Researcher: The target is a RidA family protein from Rhodobacterales.

Target sequence: MAQSIHVPGLQHTPPIPNAARVGPLLESGGIVGVDPATRQVPEDLAGQCAQMFANMRAILAAAGAEPSQVVKLTVWMVPGAGKEALDAEWLAMWPDAAQRPARQTFDGALKAPVRIQCAFTAWGGVKPHPTKVAAV

Starting minibinder sequence: SEEEERERIKKLAVKFPEEVLEFLREKPSNVEDAYEIFMKIIVDFMLFLSDYGLGEEAAEAYYKIREEFYEFLEERER

Backbone model:
């Protein structure tokens, strides 16, 4: 059974989780640069990129995972968008060139005002933390 | 020495993004041009630092200057 991962403020309009886990496999849904407090996306692409990566970190943390467990990042951008903001956030999240995930970027028909969206696949265990024994 | 060169590059990692942003503050340019110029320069610099094994320092410098850069863009918009 998949474990649904939810992050307050990042809830989707449809009844879907932010991510789901089965064993070591963690798959995110779509991640955009929505500010979880205001529910608004920044107007500019750089701001959306920064917030999107912050939201990815929040989803990873809620799943008990780390950026180092990401195997692939898939990105959709409005056609013609430059990749510099994406690349800066990418280099900052994965600063070691030998430890970066795979990445694939597509032009996407994103719904305005969203200019960028991503999804990740991660592999690995949950970080050590107290387990609810009574739930078994 | 390689150690002295590495320490010099670490100091540059902090200083260079600040100098780029300071230059952009003084130029009468539109927000989109300033953004594009800044991001292109910063990405190439982060790649340079990564090649020297200073990717963590590049990340830290980017996170710090990004905050200042967004404040700059907001002020110019107002």
């Amino acid at each position: 059974m998949a474990q649904s991962i939810h992050v307050p403020g990042l809830q989707h309009t449809p009844p879907i989780p932010n991510a789901a886990r089965v064993g070591p496999l963690l798959e995110s849904g779509g991640i955009v640069g929505v500010d979880p407090a205001t529910r608004q996306v920044p107007e500019d692409l750089a701001g959306q990129c920064a917030q999107m990566f912050a939201n990815m970190r929040a989803i990873l943390a809620a799943a008990g995972a780390e950026p180092s467990q990401v195997v692939k990042l898939t990105v959709w951008m409005v056609p013609g968008a430059g990749k510099e903001a994406l690349d800066a956030e990418w280099l900052a999240m994965w600063p070691d060139a030998a430890q970066r995930p795979a990445r694939q970027t597509f032009d996407g028909a994103l719904k305005a005002p969203v200019r960028i969206q991503c999804a990740f696949t991660a592999w690995g265990g949950v970080k050590p933390h107290p387990t609810k024994v009574a739930a078994v | 020495s390689e150690e002295e060169e590495r320490e010099r590059i670490k100091k540059l990692a902090v200083k260079f993004p600040e100098e780029v942003l300071e230059f952009l503050r003084e130029k009468p340019s539109n927000v989109e041009d300033a953004y594009e110029i800044f991001m292109k320069i910063i990405v190439d610099f982060m790649l340079f630092l990564s090649d020297y094994g200073l990717g963590e320092e590049a990340a830290e410098a980017y996170y710090k200057i990004r905050e200042e850069f967004y404040e700059f863009l907001e002020e110019r918009e107002r």

Modeller: All structures and outcomes here come from computational prediction, and none has been measured.

Researcher: What does M39Y do in the binder's second helix?

Modeller: Predicted affinity is higher. Met39 lies against the target's Glu84 and Ala85, while Tyr39 also reaches Ala46 and Ala88. Alanines leave room for a broad ring, which probably covers this patch better. The binder's Tyr35 also gains packing and a hydrogen bond with the target's Asp44. This variant becomes the parent sequence.

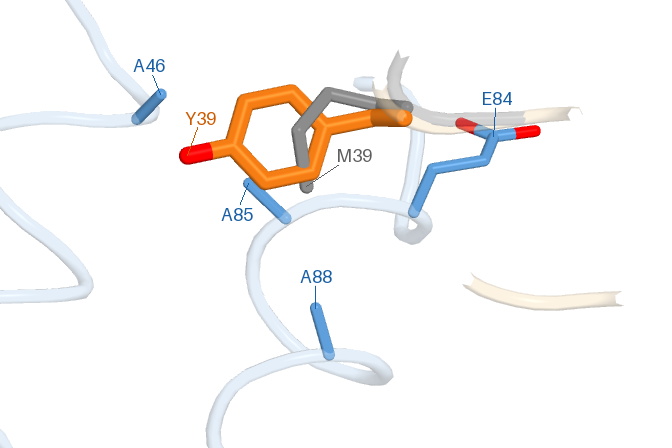
M39Y beside target Ala46, Glu84, Ala85 and Ala88, with the old side chain gray, the new one orange and target residues blue. Throughout, dashed lines are the polar contacts of just the one model drawn; the text follows the consensus of the predictions, so the two can differ.

Researcher: And Y63K, in the third helix?

Modeller: Predicted binding is reduced. Tyr63 hydrogen-bonds to the target's Arg57 and rests on its Ala92. Lysine does neither and puts a positive charge near that arginine, a likely source of repulsion. A new hydrogen bond from the binder's Ser50 to the target's Pro95 backbone does not make up the loss, so Tyr63 stays.

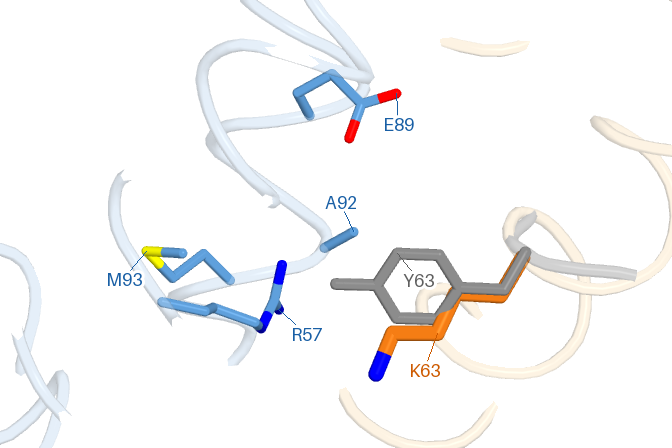
Y63K with target Arg57, Glu89, Ala92 and Met93.

Researcher: What about V43M, Y63E and Y70M together?

Modeller: The modelled interface deteriorates sharply, and the binder can no longer be placed with confidence. In the parent sequence, Val43 sits against the target's Glu84, Asp87 and Ala88, Tyr63 bonds to its Arg57, and Tyr70 hydrogen-bonds to its Ala46 backbone. With no reliable structure, the damage cannot be traced to one mutation. All three are dropped.

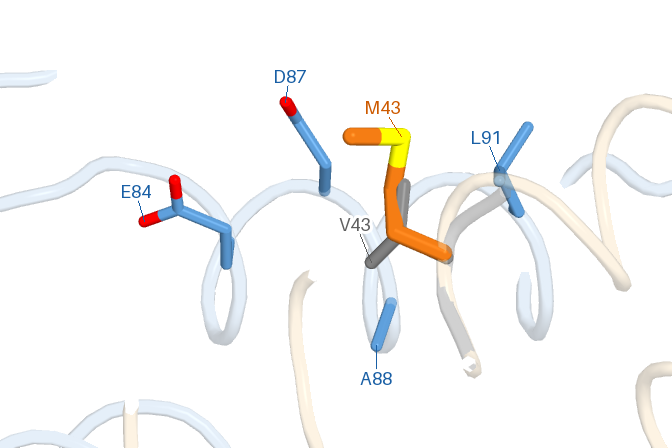
V43M with target Glu84, Asp87, Ala88 and Leu91.

Researcher: How do D33E and Y35K fare?

Modeller: They come out ahead in the prediction, and both join the parent sequence. Lys35 gives up the tyrosine's hydrogen bond to the target's Asp44 and its contact with Ala46, but still lies against Asp44 and forms a salt bridge with it. That charge pairing is the plausible cause, since binder position 33 has no stable target contact either way, though the mutations are not tested separately.

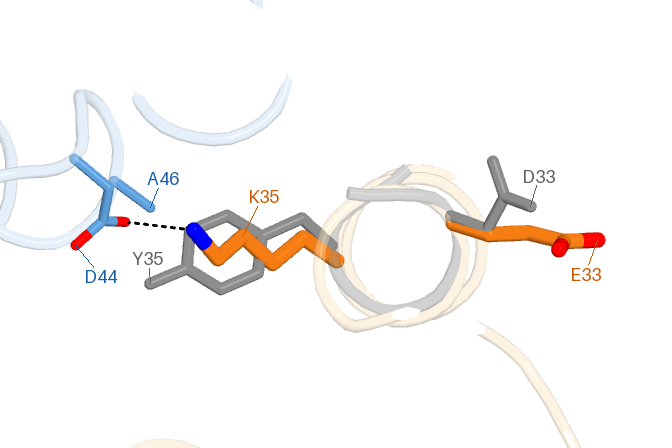
Y35K and D33E with target Asp44 and Ala46.

Researcher: What happens with L12F and M46L?

Modeller: Predicted binding is essentially unchanged. Met46 touches the target's Ala88, Leu91 and Ala92; the shorter leucine lets go of Ala92, while the binder's Ser50 gains its bond to the target's Pro95 backbone. Position 12, in the binder's first helix, makes no lasting contact before or after. Neither mutation is kept.

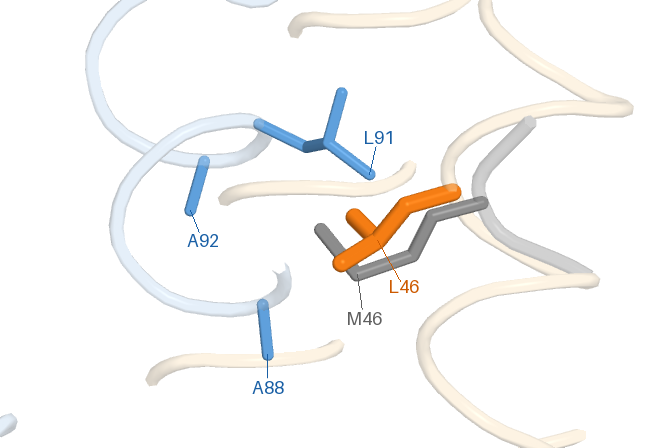
M46L with target Ala88, Leu91 and Ala92.

Researcher: And V20L, E60D and Y70N?

Modeller: The variant comes out about level in the prediction and is set aside. Binder positions 20 and 60 remain without stable target contacts. Asn70 loses the tyrosine's hydrogen bonds to the backbone of the target's Ala46 and Gly47, which suggests those bonds are dispensable, unless the other mutations compensate.

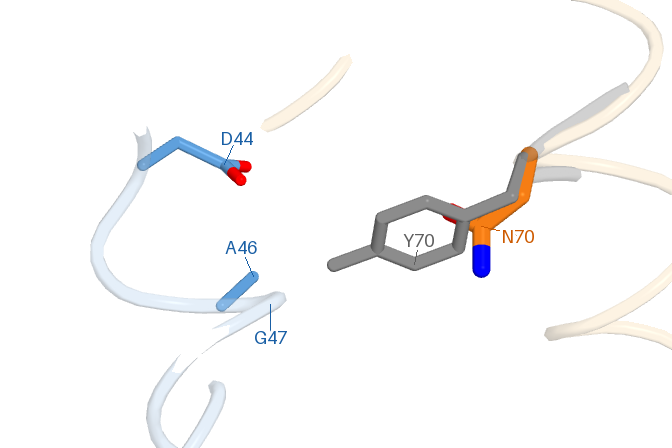
Y70N with target Asp44, Ala46 and Gly47.

Researcher: What do Y63F, R66H and Y70W do to the third helix's contacts?

Modeller: Predicted affinity is much lower. Phe63 still rests on the target's Ala92 but lacks the hydroxyl that bonds to Arg57. His66 loses the arginine's salt bridge with the target's Glu89 and only grazes Ala50. Trp70 swaps backbone hydrogen bonds for packing against the target's Asp44 and Ala46. Losing these polar links together probably explains the drop, and the parent sequence stands.

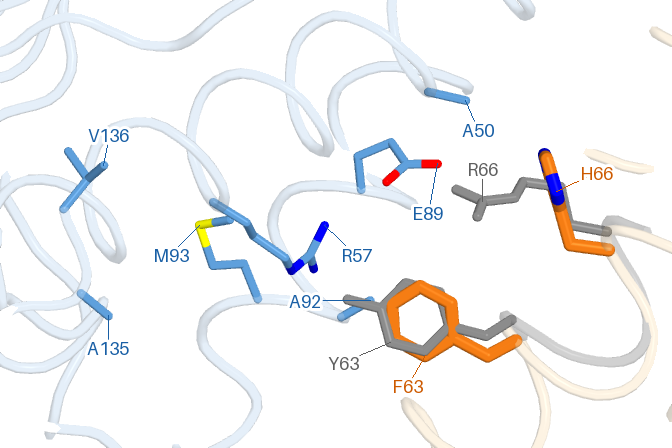
Y63F and R66H with nearby target residues, including Ala50, Arg57, Glu89 and Ala92.

Researcher: How about M46I, L47F and Y63E?

Modeller: This variant falls far behind in the prediction, with no trustworthy binding arrangement, and is discarded. It alters binder residues 46 and 47, which both lean on the target's Leu91, and removes Tyr63. Glutamate could in principle pair with the target's Arg57, but neither variant carrying it gives a dependable complex. Its own share of the loss is unknown.

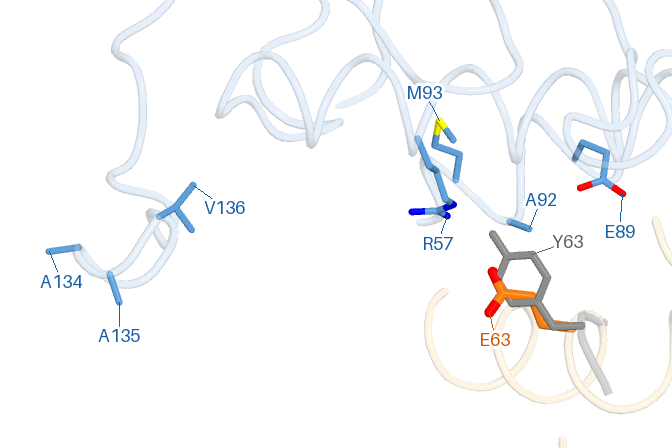
Y63E with nearby target residues, including Arg57, Glu89, Ala92 and Met93.

Researcher: What does L47R do alone?

Modeller: Predicted affinity hardly moves. Arg47 lies against the target's Leu91 as the leucine does, presumably using the hydrocarbon part of its side chain. The bond from binder Ser50 to target Pro95 appears again, with no net gain. Leu47 stays.

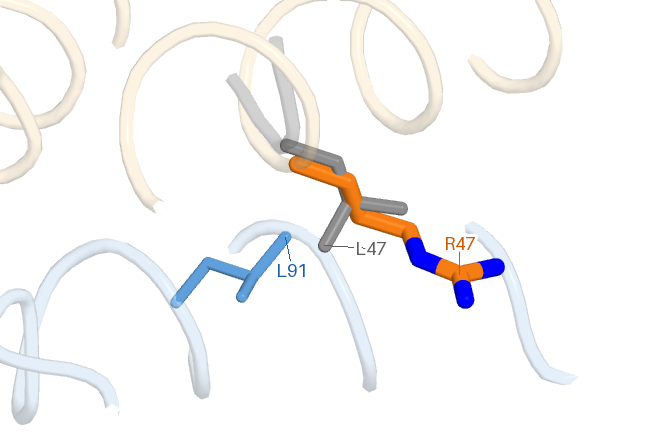
L47R with target Leu91.

Researcher: And Y39F, I41V and M46F?

Modeller: The modelled interface deteriorates, so none is adopted. Phe39 keeps the tyrosine's partners, and binder position 41 has no stable target contact either way. Phe46 holds the target's Leu91 and Ala92 but loses Ala88. The binder's Val43 also comes away from Ala88, and its Leu47 from Leu91. A bulky ring at 46 may disturb its neighbours, though the other mutations could contribute.

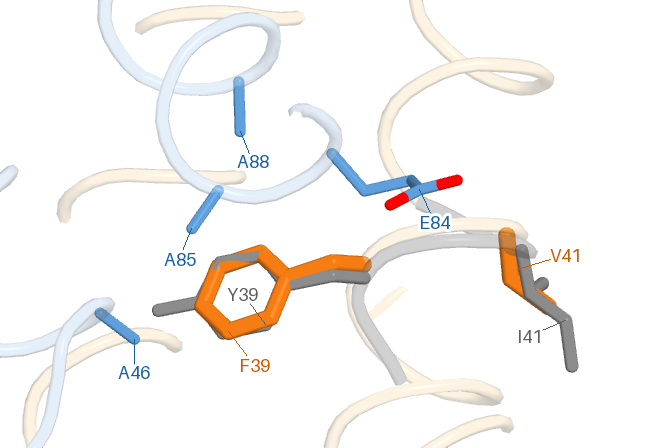
Y39F and I41V with target Ala46, Glu84, Ala85 and Ala88.

Researcher: What follows from K40S, Y62F and Y63F?

Modeller: Predicted binding is greatly reduced. Binder residue 40 only brushes the target's Glu84, as lysine or serine. Both phenylalanines keep their packing, Phe62 on the target's Ala88, Glu89 and Ala92, and Phe63 on Ala92. What disappears are the hydrogen bonds to Glu89 and Arg57, so the tyrosine hydroxyls appear to matter, although their shares cannot be separated. The parent sequence is retained.

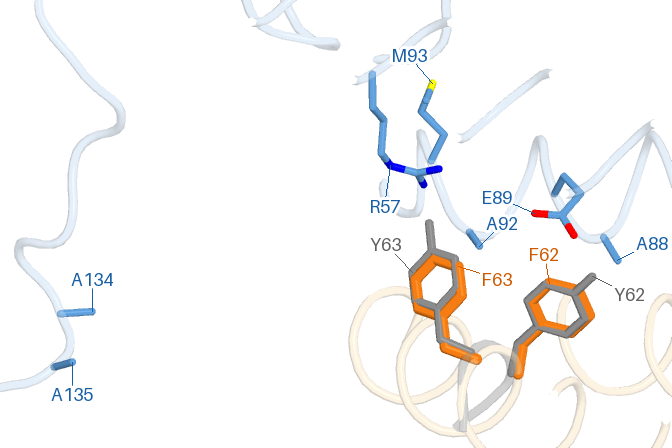
Y62F and Y63F with nearby target residues, including Arg57, Ala88, Glu89 and Ala92.

Researcher: What about E67G?

Modeller: The modelled interface is much the same. Neither residue at binder position 67 makes a steady target contact. Glycine tends to destabilise helices, but no cost shows in this prediction. Glu67 remains.

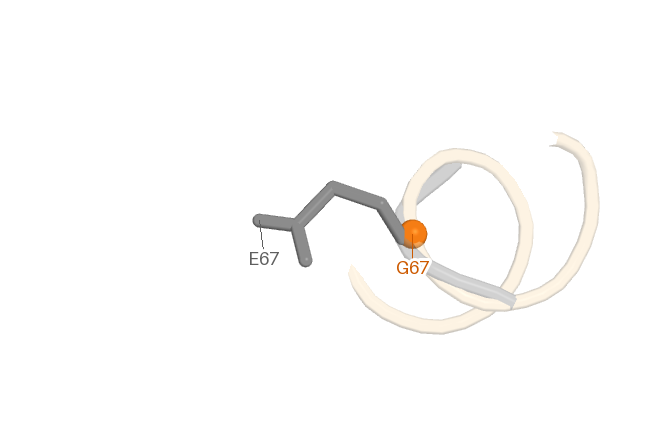
E67G, with no target residue near enough to draw.

Researcher: And A59V with Y63K?

Modeller: Predicted affinity is far lower, and the pair is rejected. Val59 keeps the alanine's contact with the target's Ala92 and adds Pro95, but Lys63 holds nothing steadily where tyrosine engages Arg57 and Ala92. The binder's Glu56 also leaves the target's Pro95, and its Arg66 leaves Ala50, although Ser50 gains its backbone bond. Losing Tyr63 probably accounts for part of this, and the larger valine may shift the helix.

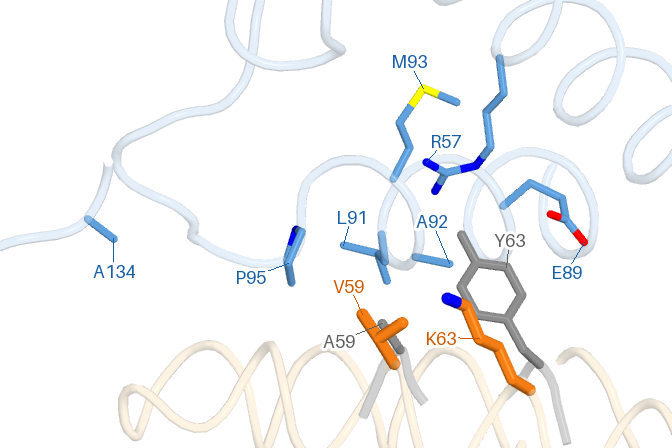
Y63K and A59V with nearby target residues, including Arg57, Ala92 and Pro95.

Researcher: How does M46L fare alongside A61I and I65L?

Modeller: The modelled interface improves, and all three enter the parent sequence. As before, Leu46 keeps the target's Ala88 and Leu91 and releases Ala92, while binder Ser50 bonds to the Pro95 backbone. Those same changes bring no gain alongside L12F, and binder positions 61 and 65 have no stable target contacts, so the contacts do not explain the result. Better packing within the binder is one possibility.

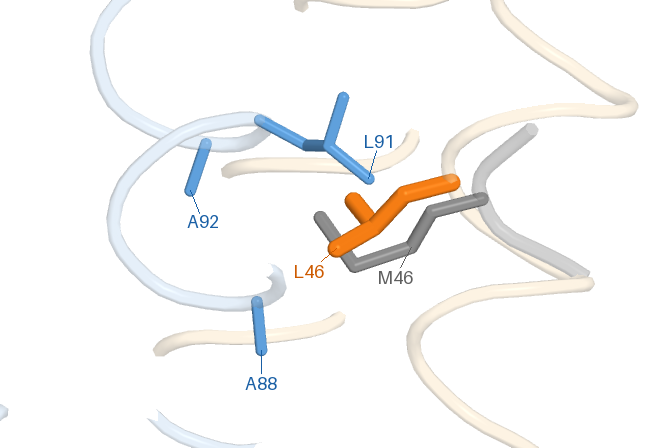
M46L with target Ala88, Leu91 and Ala92.

Researcher: What does L49A do?

Modeller: It comes out behind in the prediction. Binder position 49 has no steady target contact as either residue, yet the binder's Lys40 loses touch with the target's Glu84. The effect seems indirect, perhaps because leucine helps hold the helices in place. Leu49 is kept.

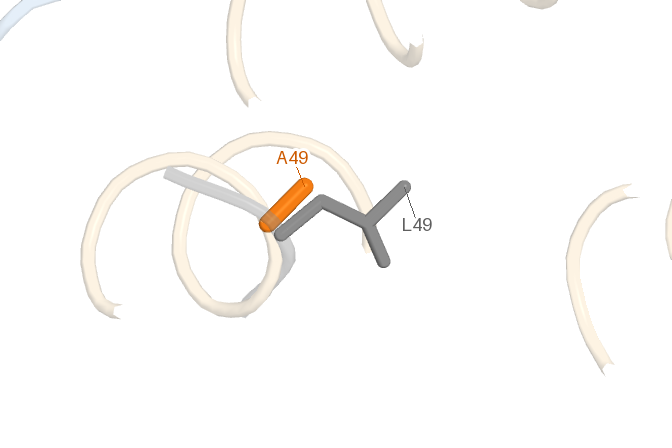
L49A, with no target residue near enough to draw.

Researcher: And L47E?

Modeller: Predicted binding stays about the same. Glu47 still rests on the target's Leu91. As either charge is tolerated, this is probably an exposed edge where a short stretch of hydrocarbon suffices. The parent sequence keeps leucine.

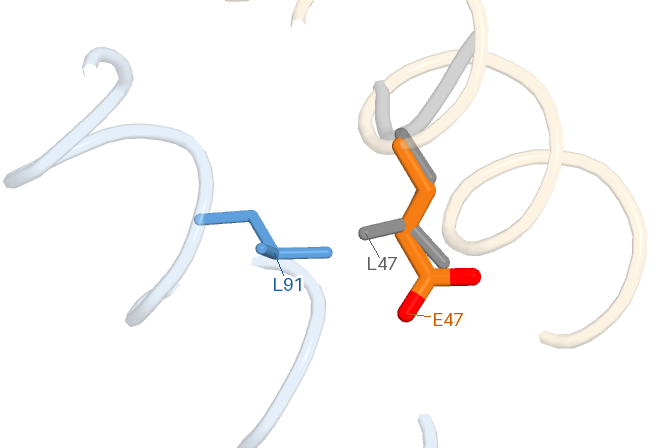
L47E with target Leu91.

Researcher: What happens with Y39L?

Modeller: Predicted affinity is lower. Tyr39 spans the target's Ala46, Glu84, Ala85 and Ala88, whereas leucine reaches only Ala85. The binder's Lys40 and Val43 also lose the target's Glu84 and Asp87, respectively. Like the comparison with methionine, this suggests the patch needs a ring's breadth, so Tyr39 stays.

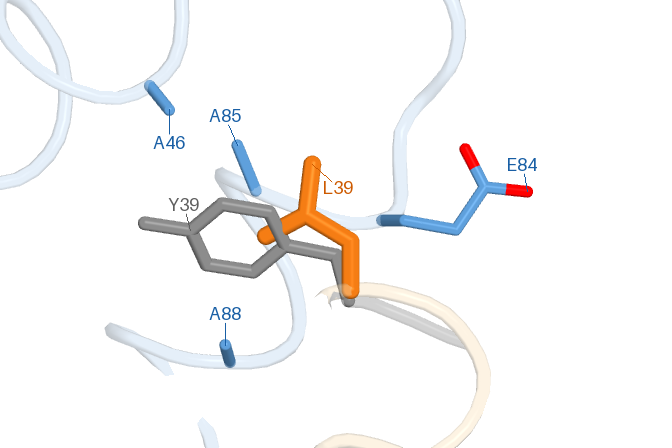
Y39L with target Ala46, Glu84, Ala85 and Ala88.

Researcher: Which design is best overall?

Modeller: The one carrying D33E, Y35K, M39Y, M46L, A61I and I65L. It comes out far ahead of the start in the prediction, with a confidently modelled interface.

Final sequence: SEEEERERIKKLAVKFPEEVLEFLREKPSNVEEAKEIFYKIIVDFLLFLSDYGLGEEAAEIYYKLREEFYEFLEERER

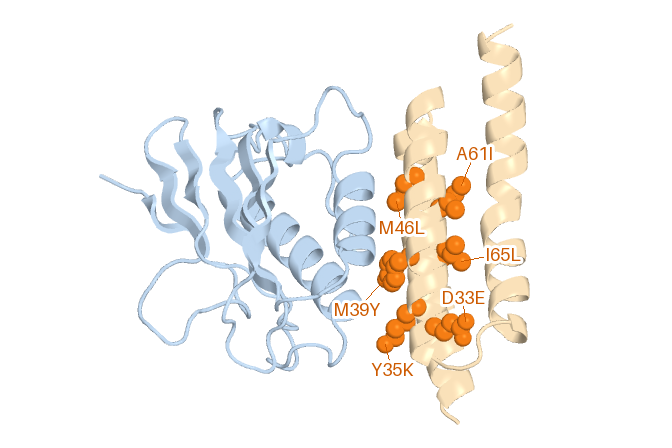
The whole final complex, with the target pale blue, the binder pale orange and side chains that differ from the start as orange spheres.

Researcher: What does this target want from a binder?

Modeller: The predictions favor close packing over its alanine-rich helices, together with polar links to its charged residues. On the binder's second helix, that means tyrosine at 39 across the target's Ala46, Glu84, Ala85 and Ala88, and probably lysine at 35 to pair with Asp44. Val43 and leucine or methionine at 46 cover the target's surface around Ala88.

On the third helix, they favor Tyr63 bonding to the target's Arg57, as every variant replacing it has lower predicted affinity. Tyr62 and Arg66 both engage the target's Glu89 and look worth keeping, as does the small Ala59 against Ala92, though these are only changed in combinations. Binder position 47 accepts either charge, and 67 and probably 70 allow some freedom.

The changes to avoid, by these predictions, are lysine facing the target's Arg57, removing the hydroxyls at binder positions 62 and 63 together, a smaller aliphatic residue at 39, and possibly a ring at 46. They also favor keeping the binder's Leu49, which matters without any steady contact with the target.